Minibinder design against a Thalassospira FluMu N-terminal domain protein

The binder covers a patch of β-strands and a neighbouring loop on the Mu-like prophage FluMu N-terminal domain-containing protein from Thalassospira. This surface offers exposed strand backbone and hydrophobic side chains among polar ones. Every structure here is a prediction, and every statement about binding is computed rather than measured.

Target sequence: MKSQMIIAGLIRRSGTSKKTGNQYDFWTATVLNKPIIQGVTAAAHGFDASEMSCDPAVAMTLRDSKFPVTCDAQLRLDRDNKAIIEVATPTTQKAVAA

Starting binder, 80 residues: ERVYLQYYPNPDTGRTRYILTVEDEDTGRRYRVSGSMTEEEKLELMRRYGLRNQVQLINVLARRLLRRYRRERRRRRRRR

Here is the predicted structure of the unmutated complex.
């Protein structure tokens, strides 16, 4: 059983934190969802966007995709119990689900 | 332990299902904790926690399901 996600792009961020000196090297996916009109968000058109970390294998799998791409995604929880995308497989279904 | 999450919105019914799976790496046994919510319940949860998007919602659901799993695991360990 897999989660459906619309992925608009994948970005690798790598470098050294000036604050801590710690190295970082990770991938993030831009995930699109139907906007939620609630609280201070009074109106919306199109999609809202957010970021979720993903394994490098996701970037390899999707490297030649035409973005945005609808995927069946397998999520796991990392050490801090945050969801990350472990595997993403493009689907033929283009309907947006949120 | 390995922990997986599945999140399934359903626009036709307006009901979202979510499933947390915990796999014991030594035995391969899987334990599942699941829930569902209506659109109204989803919006209320998002208002309560100040959530603006699906990613934030998924992370809150994961935390809530993990707490439920841990509580249920403690109860099972106390039985003999």
């Amino acid at each position: 059983m897999k989660s459906q996600m619309i992925i608009a792009g994948l970005i690798r961020r790598s470098g050294t934190s000036k604050k801590t000196g710690n190295q970082y090297d990770f991938w993030t996916a831009t995930v699109l969802n139907k906007p939620i009109i609630q609280g201070v968000t009074a109106a919306a058109h199109g999609f809202d966007a957010s970021e979720m970390s993903c394994d490098p294998a996701v970037a390899m799998t999707l490297r030649d995709s035409k973005f945005p791409v609808t995927c069946d995604a397998q999520l796991r929880l990392d050490r801090d119990n945050k969801a990350i995308i472990e595997v993403a497989t493009p689907t033929t279904q283009k309907a947006v689900a949120a | 332990e390995r922990v997986y999450l599945q999140y399934y919105p359903n626009p036709d019914t307006g009901r979202t299902r979510y499933i947390l799976t915990v796999e014991d790496e030594d035995t391969g046994r899987r334990y599942r904790v699941s829930g569902s919510m209506t659109e109204e319940e989803k919006l209320e949860l998002m208002r309560r926690y100040g959530l603006r998007n699906q990613v934030q919602l998924i992370n809150v659901l994961a935390r809530r399901l993990l707490r439920r799993y841990r509580r249920e695991r403690r109860r099972r360990r106390r039985r003999r």

The binder's first strand pairs with the target through backbone hydrogen bonds from Val3 to target Leu77 and from Leu5 to target Leu75, while its second helix covers target Met52, Leu75 and Leu77. Residues belong to the binder unless marked as the target's. Each mutant is made from the current lead, which changes only when a mutant scores above it.

The first mutant is Y7F/R80Q. Tyr7 has a backbone hydrogen bond to target Ser3, and Arg80 makes no lasting contact. The mutant scores above the start and becomes the current lead. Phe7 keeps the bond and packs against target Ser3 and Met5, although some packing is lost elsewhere. A less polar ring may suit the methionine, but the mutations are not tested separately.

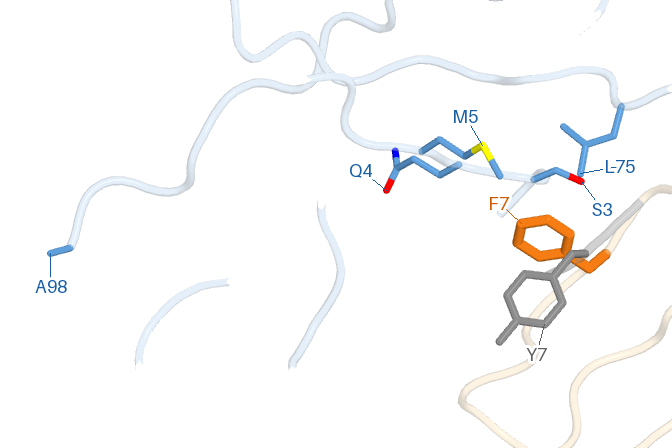
Y7F, with the old side chain gray, the new one orange, and target Ser3, Gln4, Met5 and Leu75 blue. The close-ups each come from a single predicted structure, whose polar contacts are dashed; the text goes by what most predictions agree on, which may be fewer bonds.

E1G/V3I/R73M changes Val3, which lies against target Leu77, and two residues without steady contacts. It is expected to be a stronger binder and takes over as the current lead. Ile3 keeps valine's contacts, and its extra carbon may fit the leucine more snugly. Elsewhere, Gln54 bonds to the backbone of target Gln4 and Pro9 meets target Lys2, while Phe7 loses its hydrogen bond.

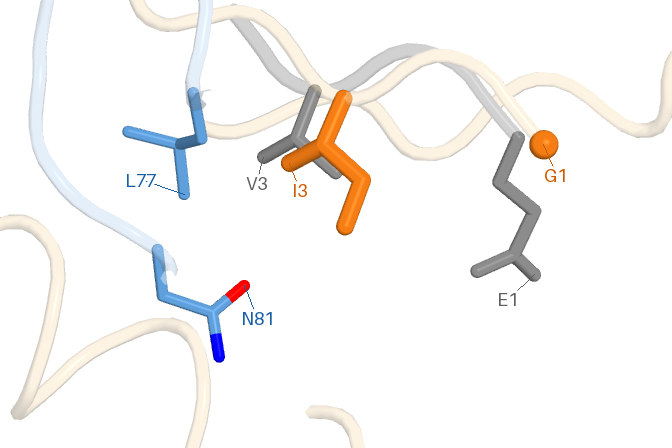
V3I and E1G, with target Leu77 and Asn81.

In I3F/L43T/N53S, Ile3 changes along with Leu43, which grazes target Ile36, and Asn53, which grazes target Asn33 and Ser50. This mutant scores far below the current lead, with no reliable bound arrangement. A ring may be too bulky beside target Leu77, though the other mutations could contribute.

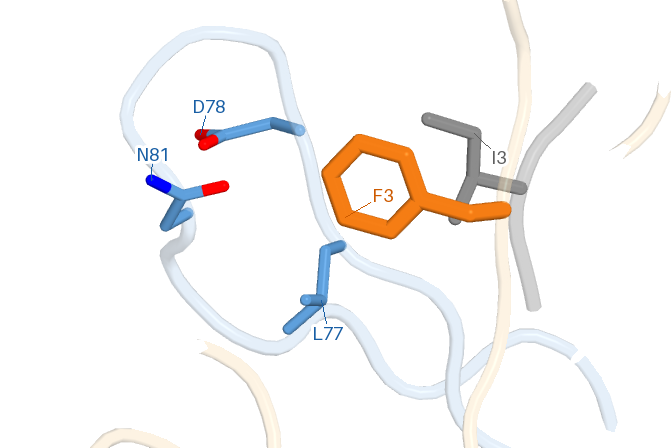
I3F, with target Leu77, Asp78 and Asn81.

R2Y/L5V/R47T replaces Arg2, salt-bridged to target Glu86, Leu5, paired with target Leu75, and Arg47, which brushes target Gln38. A much weaker binder is expected, and its placement is uncertain. Loss of the charge pair is one plausible cause.

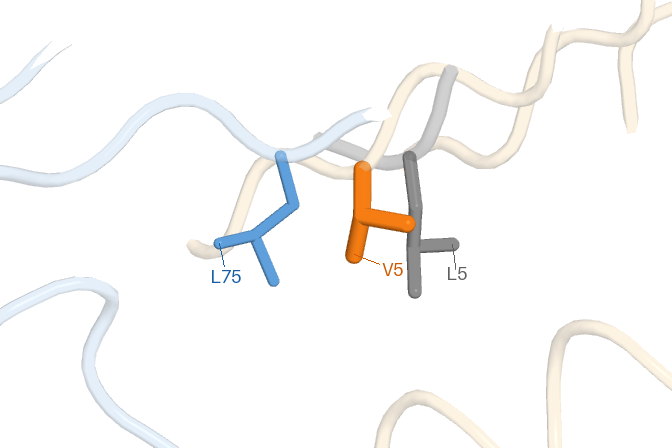
L5V overlaid on the earlier design's pose, with target Leu75.

Met37, on the third strand, only skims target Met1, whereas Gln54, on the second helix, bonds to target Gln4 and rests on target Met5. Mutating both, M37W/Q54T, gives a design that scores below the current lead. Trp37 makes no steady contact, and Thr54 meets target Val31 and Asn33 instead. Threonine is probably too short to reach glutamine's partners.

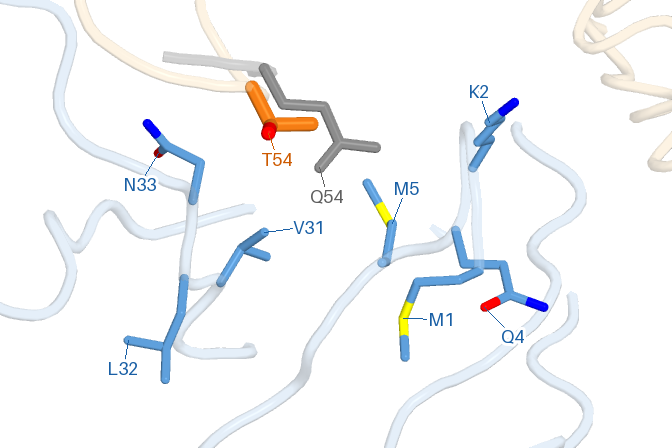
Q54T, with target Gln4, Met5, Val31 and Asn33.

Y4H/F7L/Q54V alters the same glutamine, plus Tyr4, against target Arg76, and Phe7, against target Met1 and Ser3. It is expected to be a weaker binder. His4 adds a hydrogen bond to target Glu86, Leu7 pairs with the backbone of target Ser3, and Val54 touches target Asn33. These gains may not repay the loss of the phenyl ring's packing and glutamine's reach.

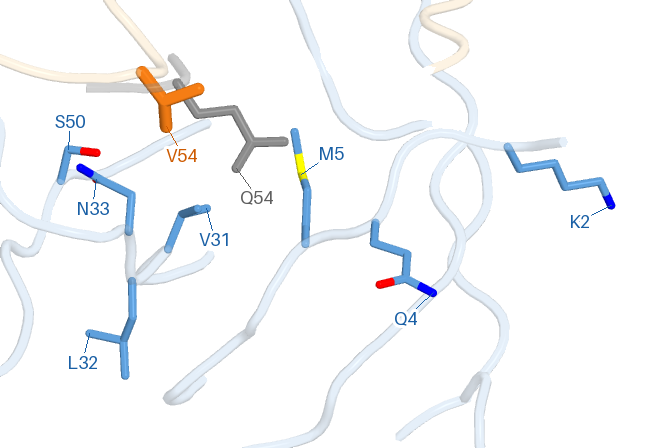
Q54V, with target Gln4, Met5, Val31 and Asn33.

I3L/E39F/R52Q changes Ile3 on target Leu77, Glu39 at the fringe of target Met1, and Arg52, hydrogen-bonded to target Thr41. It scores far below the current lead and yields no dependable complex. Leucine's different branching or the removal of arginine's bonding group could be responsible.

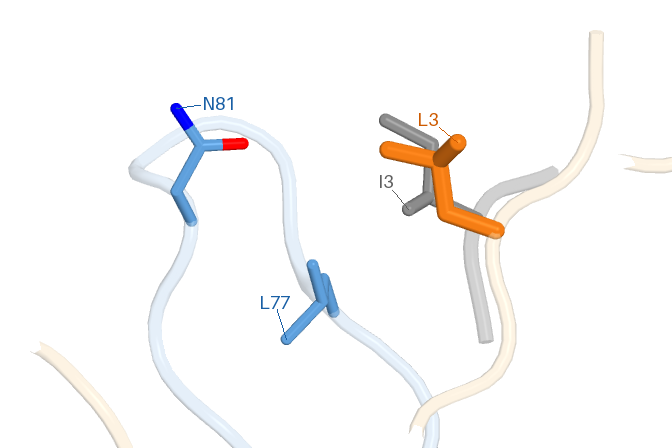
I3L, with target Leu77 and Asn81.

R2S/I3A/M37Q replaces the residues that meet target Glu86, Leu77 and, faintly, Met1. The result scores below the current lead. Ser2 and Gln37 have no steady partners, while Ala3 still pairs with and touches target Leu77. The missing salt bridge and smaller hydrophobic surface are likely costs.

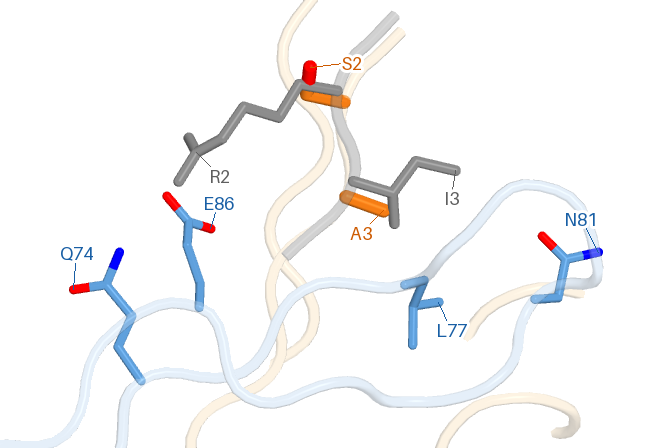
I3A and R2S, with target Gln74, Leu77, Asn81 and Glu86.

I3V/M37L/R64M restores valine opposite target Leu77 and changes Met37, marginal at target Met1, and Arg64, which has no stable contact. The prediction is a much weaker binder with no well-defined position. Earlier designs dock with Val3, so that mutation alone is an unlikely explanation.

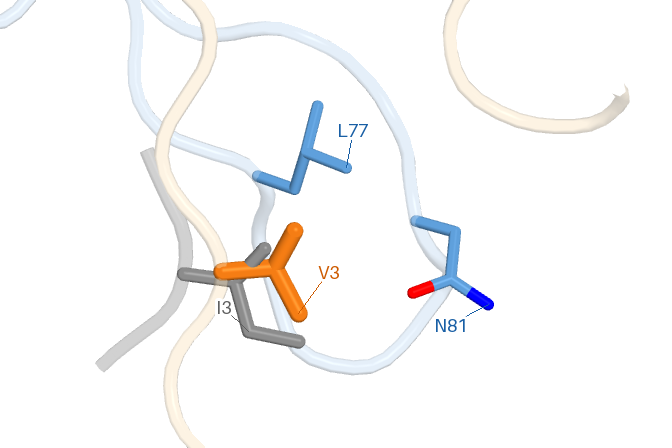
I3V, with target Leu77 and Asn81.

Y4L/V55A/A62M alters Tyr4 on target Arg76, Val55 on target Val31, Ser50 and Met52, and Ala62 on target Leu77. It scores far below the current lead and cannot be placed with confidence. Shrinking one side chain of the second helix while enlarging another may spoil the fit of that face.

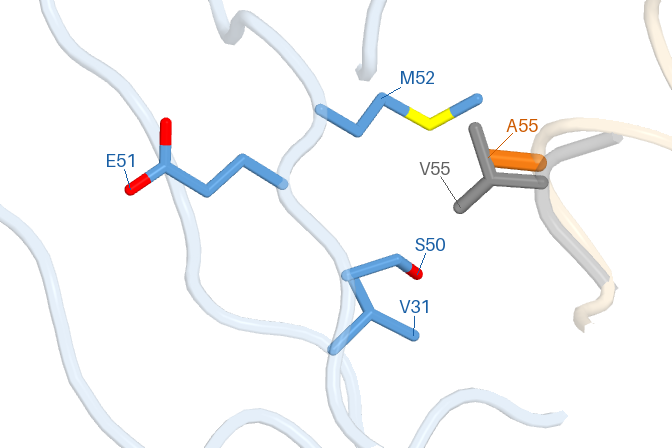
V55A overlaid on the earlier design's pose, with target Val31, Ser50, Glu51 and Met52.

E39S/L57V changes two neighbours of target Met1: Leu57 packs against it and Glu39 brushes it. A much weaker binder is expected. Neither replacement holds a contact, and Tyr4, Pro9 and Gln54 also lose interactions. Leucine's larger nonpolar side chain may help hold the target's N-terminus.

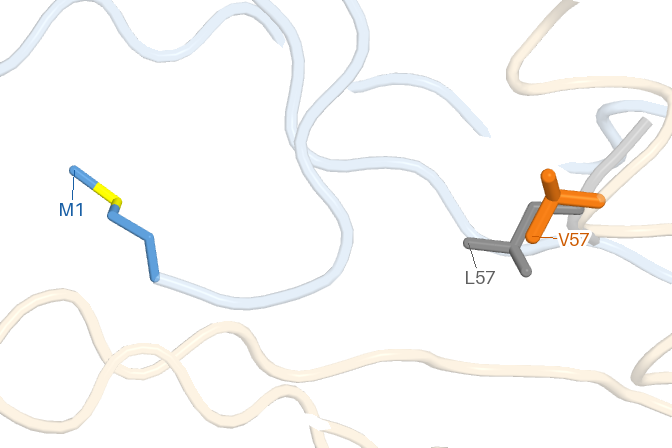
L57V, with target Met1.

I3L/M46A/L51M changes Ile3 on target Leu77, Met46 in the first helix and Leu51 in the following loop. Met46 lies against target Ile36, and both it and Leu51 make backbone hydrogen bonds to target Gln38. The mutant scores far below the current lead, without a trustworthy binding mode. Alanine probably cannot cover target Ile36, though the other mutant carrying Leu3 fares similarly.

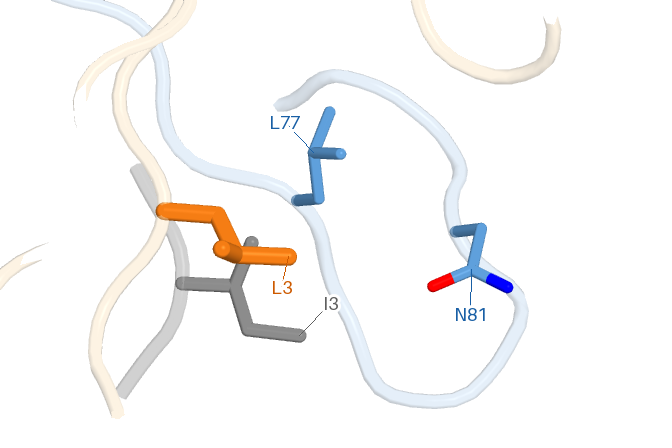
I3L, with target Leu77 and Asn81.

E39N/L57Q/L66I revisits the two residues beside target Met1 and adds Leu66, which rests on target Asn81. This mutant also scores far below the current lead. Ile66 reaches both target Leu77 and Asn81, but Asn39 and Gln57 engage nothing steadily. Lost packing on target Met1 is again a candidate cause, though Glu39 changes each time Leu57 does.

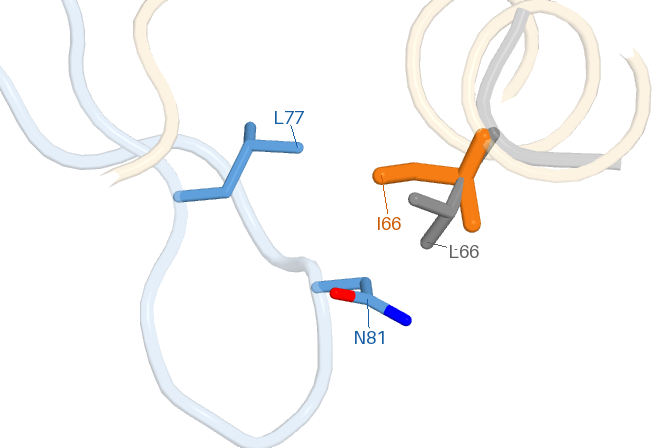
L66I, with target Leu77 and Asn81.

Y8N/Y18V/K42V replaces two strand tyrosines that lack lasting target contacts, and Lys42, which leans on target Met1 from the first helix. It is expected to be a stronger binder and becomes the current lead. Asn8 lightly brushes target Lys2, Ser3 and Gln4, and neither valine has a steady partner. The binder shifts on the target: Tyr4 reaches target Gln74, Phe7 trades packing on target Ser3 for a backbone hydrogen bond, and Arg2 nears the like-charged target Arg76. Pro9 loses target Lys2, and Gln54 its bond to target Gln4. Smaller side chains may let the binder settle differently, but no single contact explains the gain.

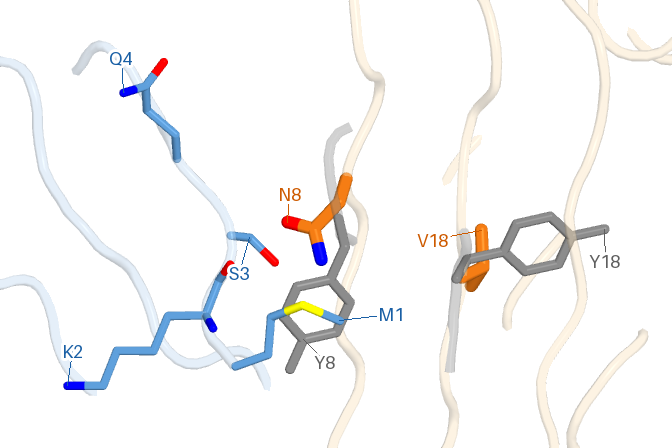
Y8N and Y18V, with the old binder overlaid on the new pose, beside target Met1, Lys2, Ser3 and Gln4.

I3V/F7L/L66I alters Ile3 on target Leu77, Phe7, bonded to target Ser3, and Leu66 on target Asn81. It scores far below the current lead. All those contacts survive, while Ile66 adds target Leu77 and Ile58 adds target Leu75, so the contacts do not explain the drop.

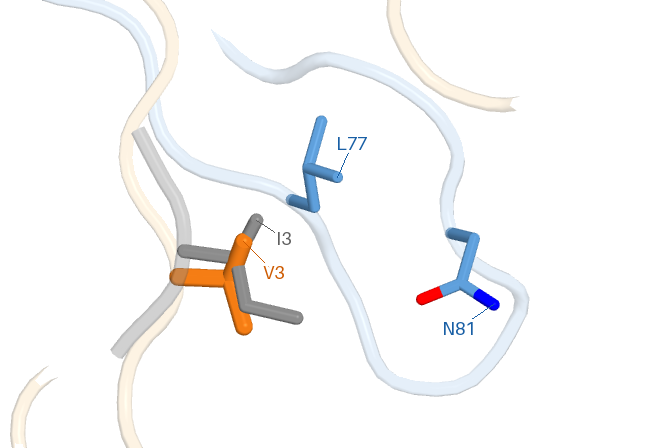
I3V, with target Leu77 and Asn81.

N8S/A62V changes Asn8, which skims the target's N-terminal strand, and Ala62, which sits against target Leu77. A much weaker binder is expected. Ser8 holds no contact and Gln6 loses target Met1, while Val62 stays on target Leu77 and packing on target Leu75 is gained. Both mutants that enlarge Ala62 fare poorly, which suggests limited room there, although neither isolates that mutation.

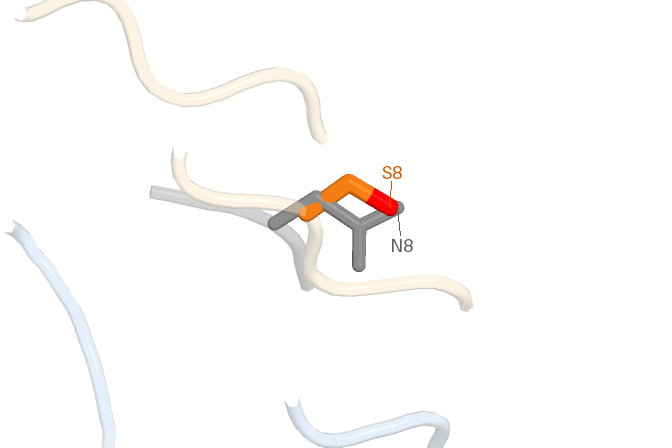
N8S, with the old binder overlaid on the new pose and no target residue near enough to draw.

The best design overall combines Y7F/R80Q, E1G/V3I/R73M and Y8N/Y18V/K42V. It scores far above the start, and its interface is predicted with confidence.

Final binder: GRIYLQFNPNPDTGRTRVILTVEDEDTGRRYRVSGSMTEEEVLELMRRYGLRNQVQLINVLARRLLRRYRREMRRRRRRQ

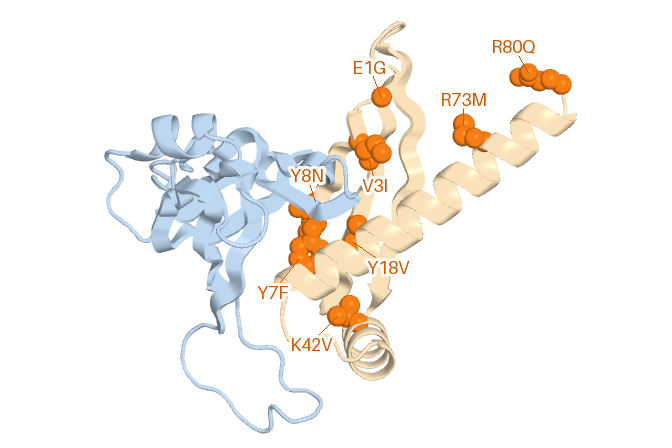
The whole final complex, with the target pale blue, the binder pale orange, and side chains that differ from the start as orange spheres.

Against this target, the predictions favor a binder strand whose positions 3 and 5 pair with the backbone of target Leu77 and Leu75. Along it they favor Arg2 for the salt bridge to target Glu86, Ile3 against target Leu77, an aromatic Tyr4 over target Gln74 and Arg76, and Phe7 beside target Ser3. The second helix supplies a mostly aliphatic face, with Val55 and Ile58 on target Met52, a small Ala62 on target Leu77 and Leu66 on target Asn81, while the polar Asn59 bonds to the backbone of target Ala83. Met46 and Leu51 hold the target's loop at Ile36 and Gln38, and Gln54 rests on target Asn33.

Because the mutations always come in groups, the preference at any one position is an inference. With that caution, the predictions argue against replacing Ile3, even with valine or leucine, removing the charge of Arg2, shortening Met46, Gln54 or Val55, making Leu57 smaller or polar, and enlarging Ala62.